The target is an integral membrane protein from Dikarya.

Target sequence: MASGAFSSFSPWHIPPLFIASAFTLGGLLPFVNPARAIREFGLPEGIARSQPAHTCFAVYGSRVSIMGVSMWIFYLRGELKTLDTLMALLFWAGVADGYLCWKEGVPGKALFRFFSGLVVGGWGFLGLTSRG

Starting binder sequence: DQPRKNVIILFIIQDILQIIAGIIIYKQGEKDGTADRVGDVAILMIIDGIQALKVKSKILKDHEEEEAKQ

Backbone model:
């Protein structure tokens, strides 16, 4: 960890940092425009206009932002193995998100969520960030 | 109404998964000797997951009570 920032940078670090930034910023959308955030997630307009769904999605969004910040913290502290572990565990979040979109929302978005979870989870499971 | 209940239930499941992930990351930090660098974030993940679970459980319970009044 002592040599982290200057000699350990690798192109393999770019996709995890992109994902971390996307989570950090994307998790704030439910606080600004909850109906849009729900529609962008892939759920139907009936759910997007529901007040209880707005509250649930705001709590979900805060968690997404926390995950993004956590990924950045792990990267900046040089704990790349832990970052890969977190990404591998996000596979299950992708499965759950995809199931939700499939069951309650748009099947195309469900496939996108499932595929994204597989890519992120596979990246972390294979340890690609820590190997770089 | 049923789609709204299912959304809440699925987010509760994700909160449980976050708590488990936090525990796994904390134990990995202890095993690898990096607990001082990852343990604080892991604990925050667990605490956030528990708090989110409590909020969503209350919303689900309130939703069920509204259905019972119909």
């Amino acid at each position: 960890m002592a040599s982290g920032a200057f000699s350990s940078f690798s192109p393999w670090h770019i996709p995890p940092l992109f994902i971390a930034s996307a989570f950090t910023l994307g998790g704030l959308l439910p606080f600004v425009n909850p109906a849009r955030a729900i529609r962008e997630f892939g759920l139907p307009e009936g759910i997007a206009r529901s007040q209880p769904a707005h509250t649930c999605f705001a709590v979900y969004g805060s968690r997404v932002s926390i995950m993004g910040v956590s990924m950045w913290i792990f990267y900046l502290r040089g704990e790349l193995k832990t970052l890969d572990t977190l990404m591998a565990l996000l596979f299950w979040a992708g499965v759950a998100d995809g199931y939700l979109c499939w069951k309650e929302g748009v099947p195309g978005k469900a496939l996108f969520r499932f595929f994204s979870g597989l890519v992120v989870g596979g990246w972390g499971f294979l340890g690609l960030t820590s190997r770089g | 109404d049923q789609p709204r209940k299912n959304v809440i239930i699925l987010f509760i499941i994700q909160d449980i998964l976050q708590i488990i992930a936090g525990i796994i990351i904390y134990k990995q930090g202890e095993k690898d000797g990096t607990a001082d660098r990852v343990g604080d974030v892991a604990i925050l993940m667990i605490i956030d997951g528990i708090q989110a679970l409590k909020v969503k459980s209350k919303i689900l319970k309130d939703h069920e009570e509204e259905e019972a009044k119909q």

All structures and binding effects described here are computed predictions, and none has been measured.

Variant 1 makes two swaps in the starting binder, Q14E in helix 1 and K56H in helix 2. Gln14 hydrogen-bonds to the target's Arg63 and Asp97 and rests against its Ala96, while Lys56 touches target Val59. The variant is a better predicted binder and becomes the current lead. Glu14 keeps the Ala96 contact and forms a salt bridge with Arg63, although it lies near the like charge of Asp97. His56 retains Val59 and also reaches target Cys56, hydrogen-bonding to its backbone. Either new polar interaction could account for the gain, since the swaps are made together.

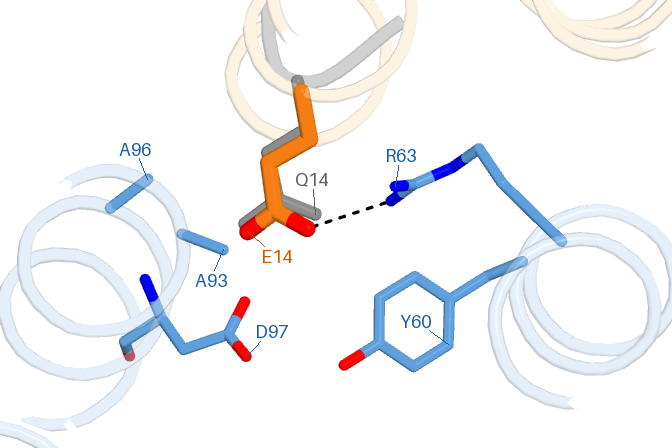
The Q14E swap beside target Arg63, Ala96 and Asp97, with the old side chain in gray, the new one in orange and target residues in blue. Each close-up shows one of several predicted models, with close polar atoms joined by dashes; only those that persist from model to model count as bonds in the text.

Variant 2 applies R4A and R37W to the current lead. Binder Arg4 only grazes target Ile47, Ser50 and Pro52, whereas Arg37 forms a salt bridge with target Glu79 and a backbone hydrogen bond with target Arg77. The pair is predicted to weaken binding greatly and is dropped. Ala4 remains marginal, and Trp37 spreads over target Ile73, Phe74, Arg77 and Glu79. The salt bridge is gone, and binder Ile25 loses touch with target Phe74 and Thr82. The bulky ring may disturb nearby packing while failing to replace the charge pair, though a cost from R4A cannot be excluded.

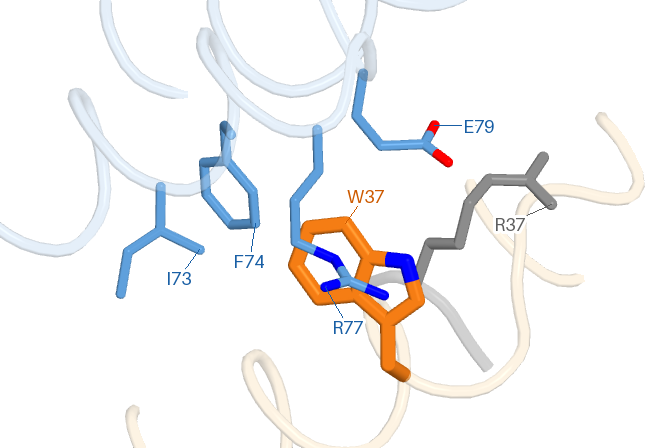
The R37W swap with target Ile73, Phe74, Arg77 and Glu79.

Variant 3 combines Q28F and I59V. Binder Gln28 lies against target Thr85 and hydrogen-bonds to it, and Ile59 sits on target Thr55 and Cys56. By the model, this variant is far less likely to bind, so the current lead stands. The binder cannot be placed reliably on the target, leaving no new contacts to interpret. Phenylalanine cannot make glutamine's hydrogen bond and valine has less reach than isoleucine, so either swap might contribute.

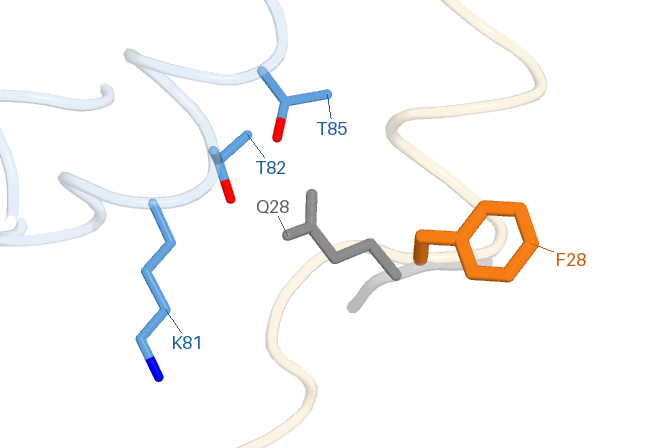
The Q28F swap with target Lys81, Thr82 and Thr85.

Variant 4 carries D15K alone, at a helix 1 aspartate that forms a salt bridge with target Arg63. It is a much poorer predicted binder and is set aside. Lys15 puts a positive charge against Arg63, and the neighboring binder Glu14 loses its own bridge to that arginine. Binder Asp48 gains one, but apparently does not compensate. Charge repulsion at this site is the likely cause.

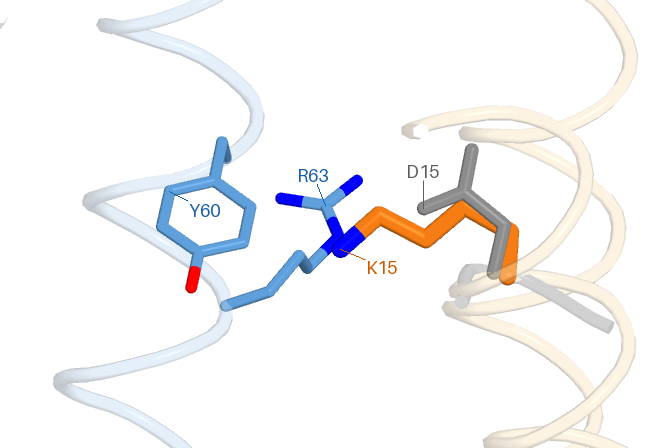
The D15K swap with target Tyr60 and Arg63.

Variant 5 introduces P3V near the start of helix 1, where the proline touches target Ile47. Predicted binding is essentially unchanged, and the swap is not kept. Val3 makes no consistent contact with the target, which suggests that the proline's contact contributes little.

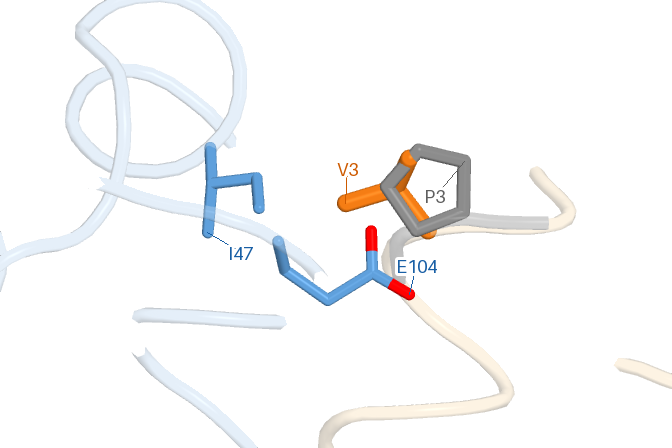
The P3V swap with target Ile47 and Glu104.

Variant 6 pairs P3V with D48N. In the current lead, Pro3 touches target Ile47 and Asp48, in helix 2, rests on target Ile66. The combination is expected neither to help nor to hurt, and is not adopted. Here Val3 makes a backbone hydrogen bond to target Ser50 and meets its Pro52 and Ala53, while Asn48 contacts target Arg63 as well as Ile66. These added contacts bring no net benefit, and a negative charge at binder position 48 appears dispensable in this setting.

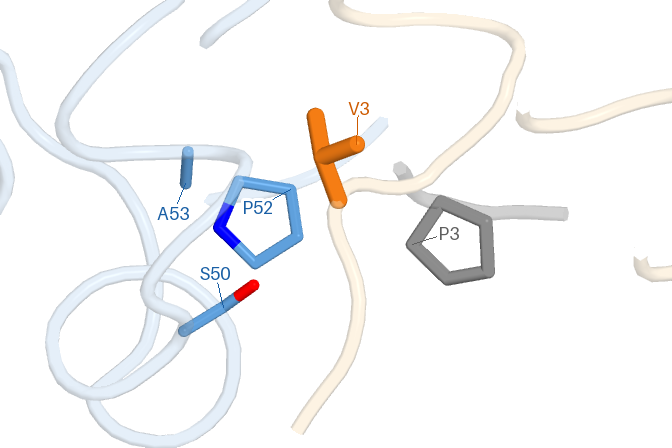
The P3V swap with target Ser50, Pro52 and Ala53, the old binder superimposed on the new pose.

Variant 7 makes the swap L44V in helix 2, where the leucine has no persistent target contact. The result is a comparable predicted binder, and the current lead stays. Val44 does not engage the target steadily either, so the shorter side chain probably has little to lose.

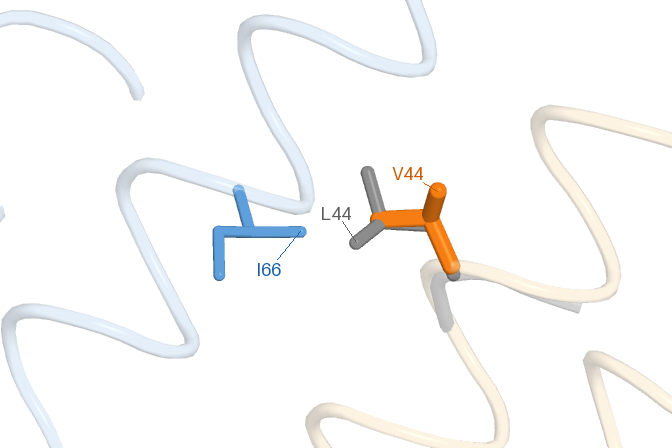
The L44V swap with target Ile66.

Variant 8 places two aromatic residues in helix 2, through M45Y and H56F. Met45 lies against target Met67, and His56 touches target Cys56 and Val59 while hydrogen-bonding to the Cys56 backbone. This variant is expected to be a weaker binder and is discarded. Tyr45 trades the Met67 contact for a hydrogen bond with target Ser70. Phe56 keeps both packing partners but cannot supply the bond to the backbone. The loss of that bond, reduced packing around Met67, or both may explain the decline.

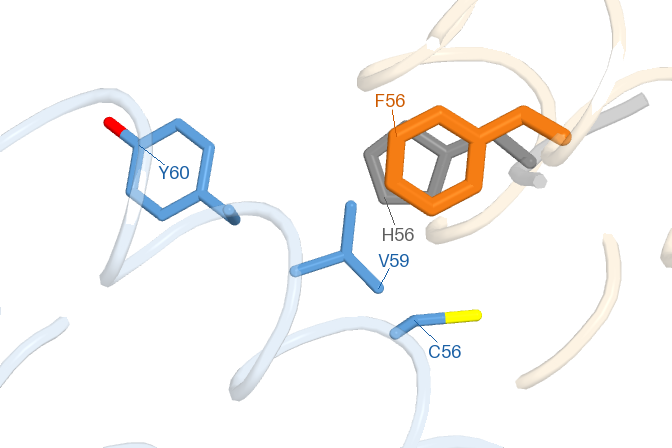
The H56F swap with target Cys56, Val59 and Tyr60.

Variant 9 combines P3A and L10T in helix 1. Pro3 contacts target Ile47, and Leu10 lies across target Ala96, Tyr99 and Leu100. The model finds binding about as likely as before, so the current lead is retained. Ala3 still reaches Ile47, and Thr10 keeps Ala96 and Leu100 while giving up Tyr99. Most of the local packing survives, which may be why the smaller residues are tolerated.

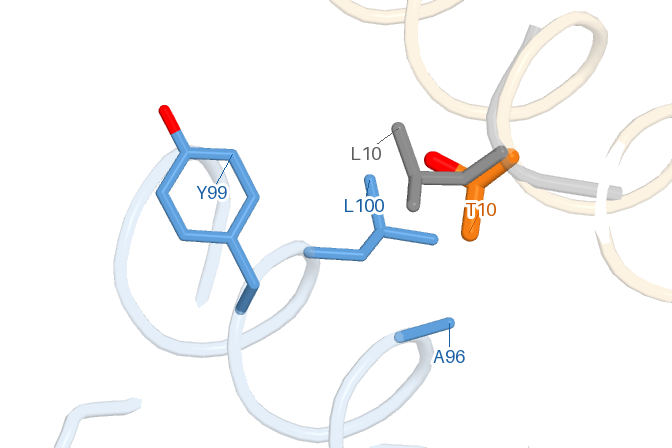
The L10T swap with target Ala96, Tyr99 and Leu100.

Variant 10 carries Q18H, at a helix 1 glutamine that sits against target Arg63 and Met67. No appreciable change in binding is predicted, and Gln18 stays. His18 touches only Arg63, and binder Ala21 and Met45 lose contact with target Leu89 and Met67, respectively. The contacts do not explain why these losses carry so little cost.

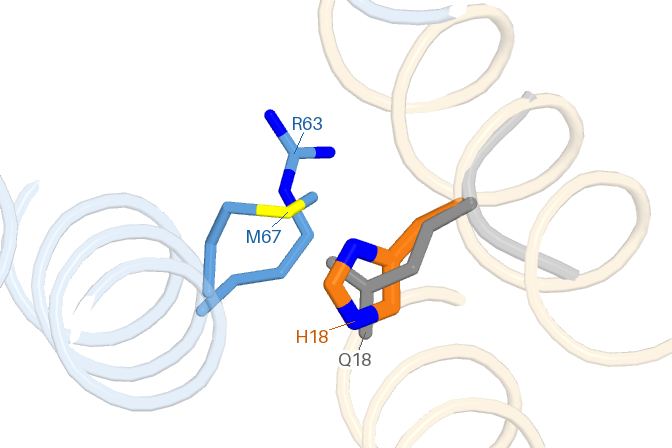
The Q18H swap with target Arg63 and Met67.

Variant 11 moves a negative charge one turn along helix 1, through E14Q and Q18E. Glu14 forms a salt bridge with target Arg63, close to its Ala96 and Asp97, and Gln18 touches target Arg63 and Met67. The exchange is expected to hurt and is not carried forward. Gln14 recovers the starting hydrogen bonds to Arg63 and Asp97, while Glu18 lies against Arg63 and Met67 without forming a salt bridge. This suggests that the acid is better placed at position 14, although a separate penalty from Glu18 is possible.

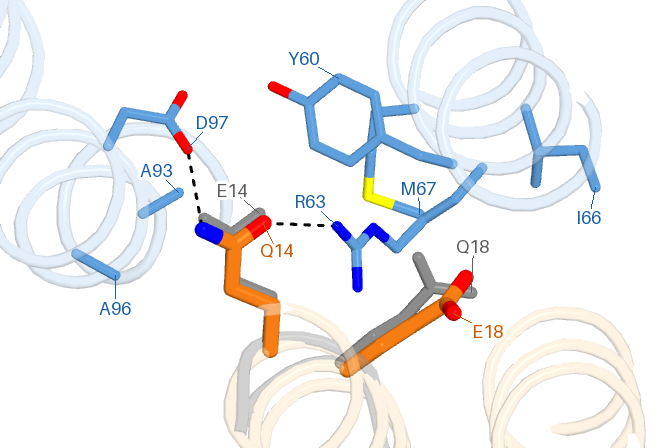
The E14Q and Q18E swaps with target residues including Arg63, Met67, Ala96 and Asp97.

Variant 12 enlarges two hydrophobic residues of helix 2 with V38M and I59F. Val38 sits among target Phe74, Glu79 and Thr82, and Ile59 contacts target Thr55 and Cys56. Together the swaps are predicted to weaken binding sharply, and both are dropped. Met38 keeps the same partners and Phe59 adds target Pro52, but contacts along helix 1 rearrange: binder Asn6, Leu10 and Phe11 lose packing against target Glu104, Tyr99 and Phe41, respectively, as other contacts form. Extra bulk at one or both sites may change how the whole binder is seated.

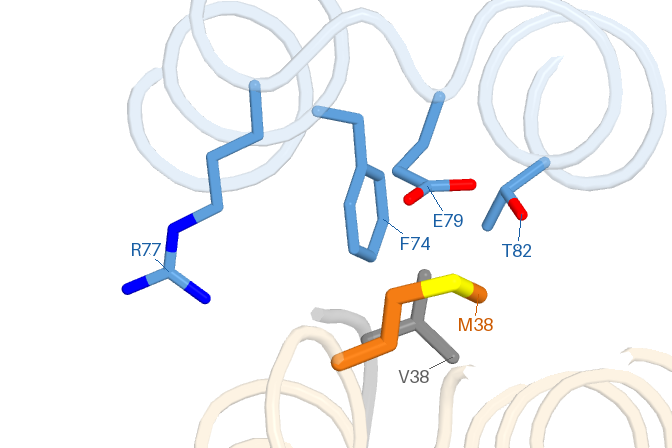
The V38M swap with target Phe74, Arg77, Glu79 and Thr82.

Variant 13 makes L10T on its own, replacing the leucine that touches target Ala96, Tyr99 and Leu100. It is expected to be a stronger binder and becomes the current lead, with Glu14 and His56 retained. Thr10 contacts Ala96 and Leu100 but no longer Tyr99. A smaller, more polar side chain may fit here more comfortably, although no new contact explains the gain. The neutral result of variant 9 suggests that P3A offsets this benefit.

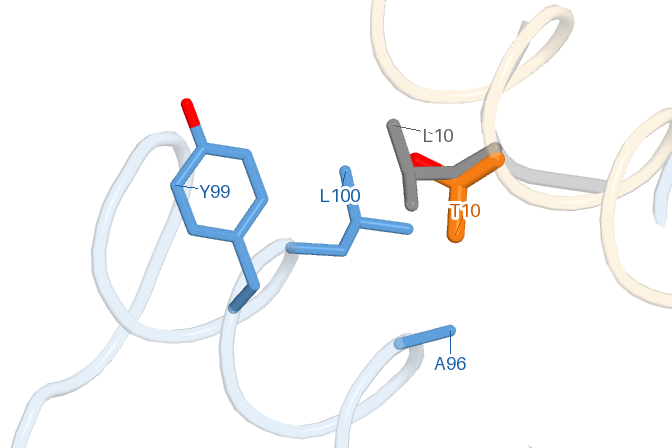
The L10T swap beside target Ala96, Tyr99 and Leu100.

Variant 14 adds R4I and V55M. In the model of the current lead, Arg4 rests on target Ile47 and Glu104 and forms a salt bridge with the latter, while Val55 in helix 2 touches target Val59. The pair is predicted to strengthen binding, and this variant becomes the current lead. Ile4 gives up the salt bridge and lies against target Ser50, and Met55 stays on Val59. Binder Val7 gains contacts with target Ile47 and Phe57, as does binder Ile8 with target Cys56. Closer nonpolar packing at the start of helix 1 may outweigh the lost charge pair, but neither swap can be credited alone.

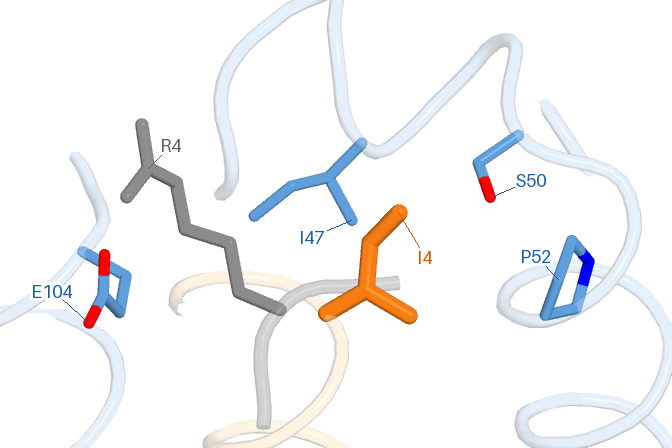
The R4I swap with target Ile47, Ser50, Pro52 and Glu104.

Variant 15 introduces T34N in helix 2, where the threonine leans on target Glu79. It is a similar predicted binder, so Thr34 is kept. Asn34 preserves the contact and adds a hydrogen bond to Glu79, while binder Met45 loses touch with target Phe74. The two effects may cancel, or the new bond may offer little over bonding to water.

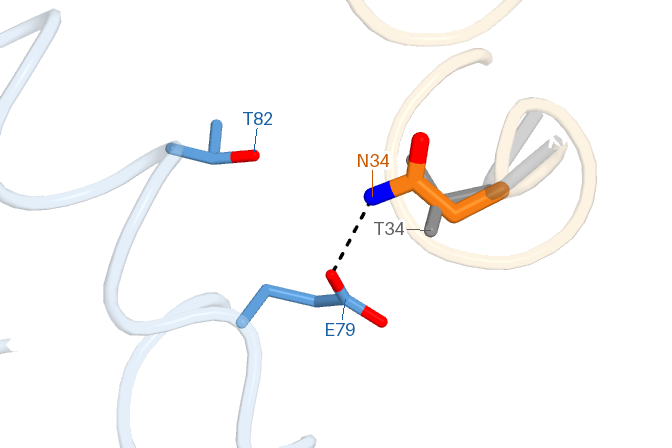
The T34N swap with target Glu79 and Thr82.

Variant 16 makes the swap D15N, at the binder aspartate that forms a salt bridge with target Arg63. Binding is expected to stay about the same, and the current lead is unchanged. Asn15 holds Arg63 through a hydrogen bond instead. Taken with D15K, this suggests that the position accepts a neutral polar partner for the arginine, at least with Glu14 alongside, but not a positive one.

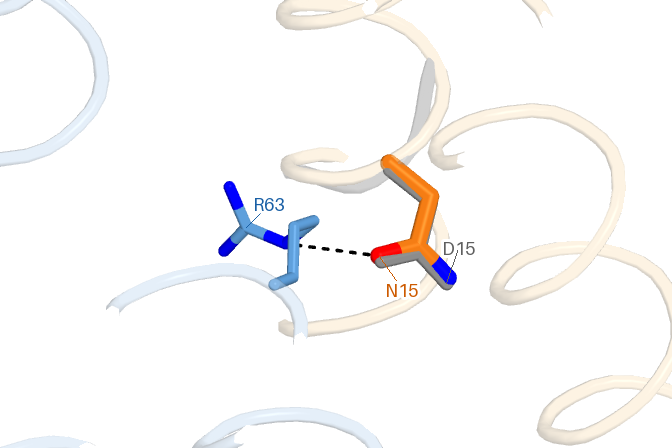
The D15N swap with target Arg63.

The best design of the series is variant 14, which carries R4I, L10T, Q14E, V55M and K56H. It is a far better predicted binder than the starting design, and its interface is modelled with confidence.

Final binder sequence: DQPIKNVIITFIIEDILQIIAGIIIYKQGEKDGTADRVGDVAILMIIDGIQALKMHSKILKDHEEEEAKQ

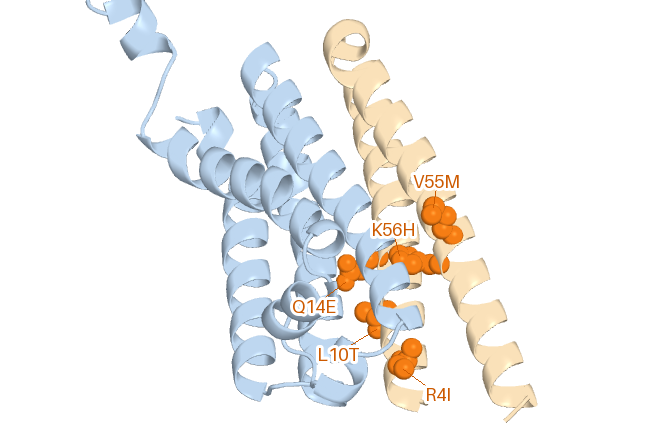
The whole final complex, with the target in pale blue, the binder in pale orange and the side chains that differ from the start as orange spheres.

The predictions favor a binder that surrounds target Arg63 with acidic or neutral polar side chains: glutamate at position 14, aspartate or asparagine at 15, and glutamine or histidine at 18. Nonpolar packing flanks this center. Binder Val7, Ile8 and Phe11 cover the patch around target Cys56 and Phe57, while binder Ile25, Val38, Val41 and Met45 gather around target Phe74, although most of these roles rest on modelled contacts alone. Threonine is preferred to leucine at binder position 10. Ile4 and Met55 are favored as a pair, and His56, favored together with Glu14, offers a ring that can both pack and hydrogen-bond to the target backbone. The best design also keeps binder Gln28 paired with target Thr85 and binder Arg37 with target Glu79, whereas positions 3, 34, 44 and 48 allow some variation.

The clearest thing to avoid, by the model, is a positive charge at binder position 15, facing target Arg63. Moving the acid from position 14 to 18 is also disfavored. Large aromatic replacements at positions 28, 37, 45, 56 and 59 call for caution: each appears only in a double swap, but all of those variants are poorer predicted binders, even where the new ring touches more of the target.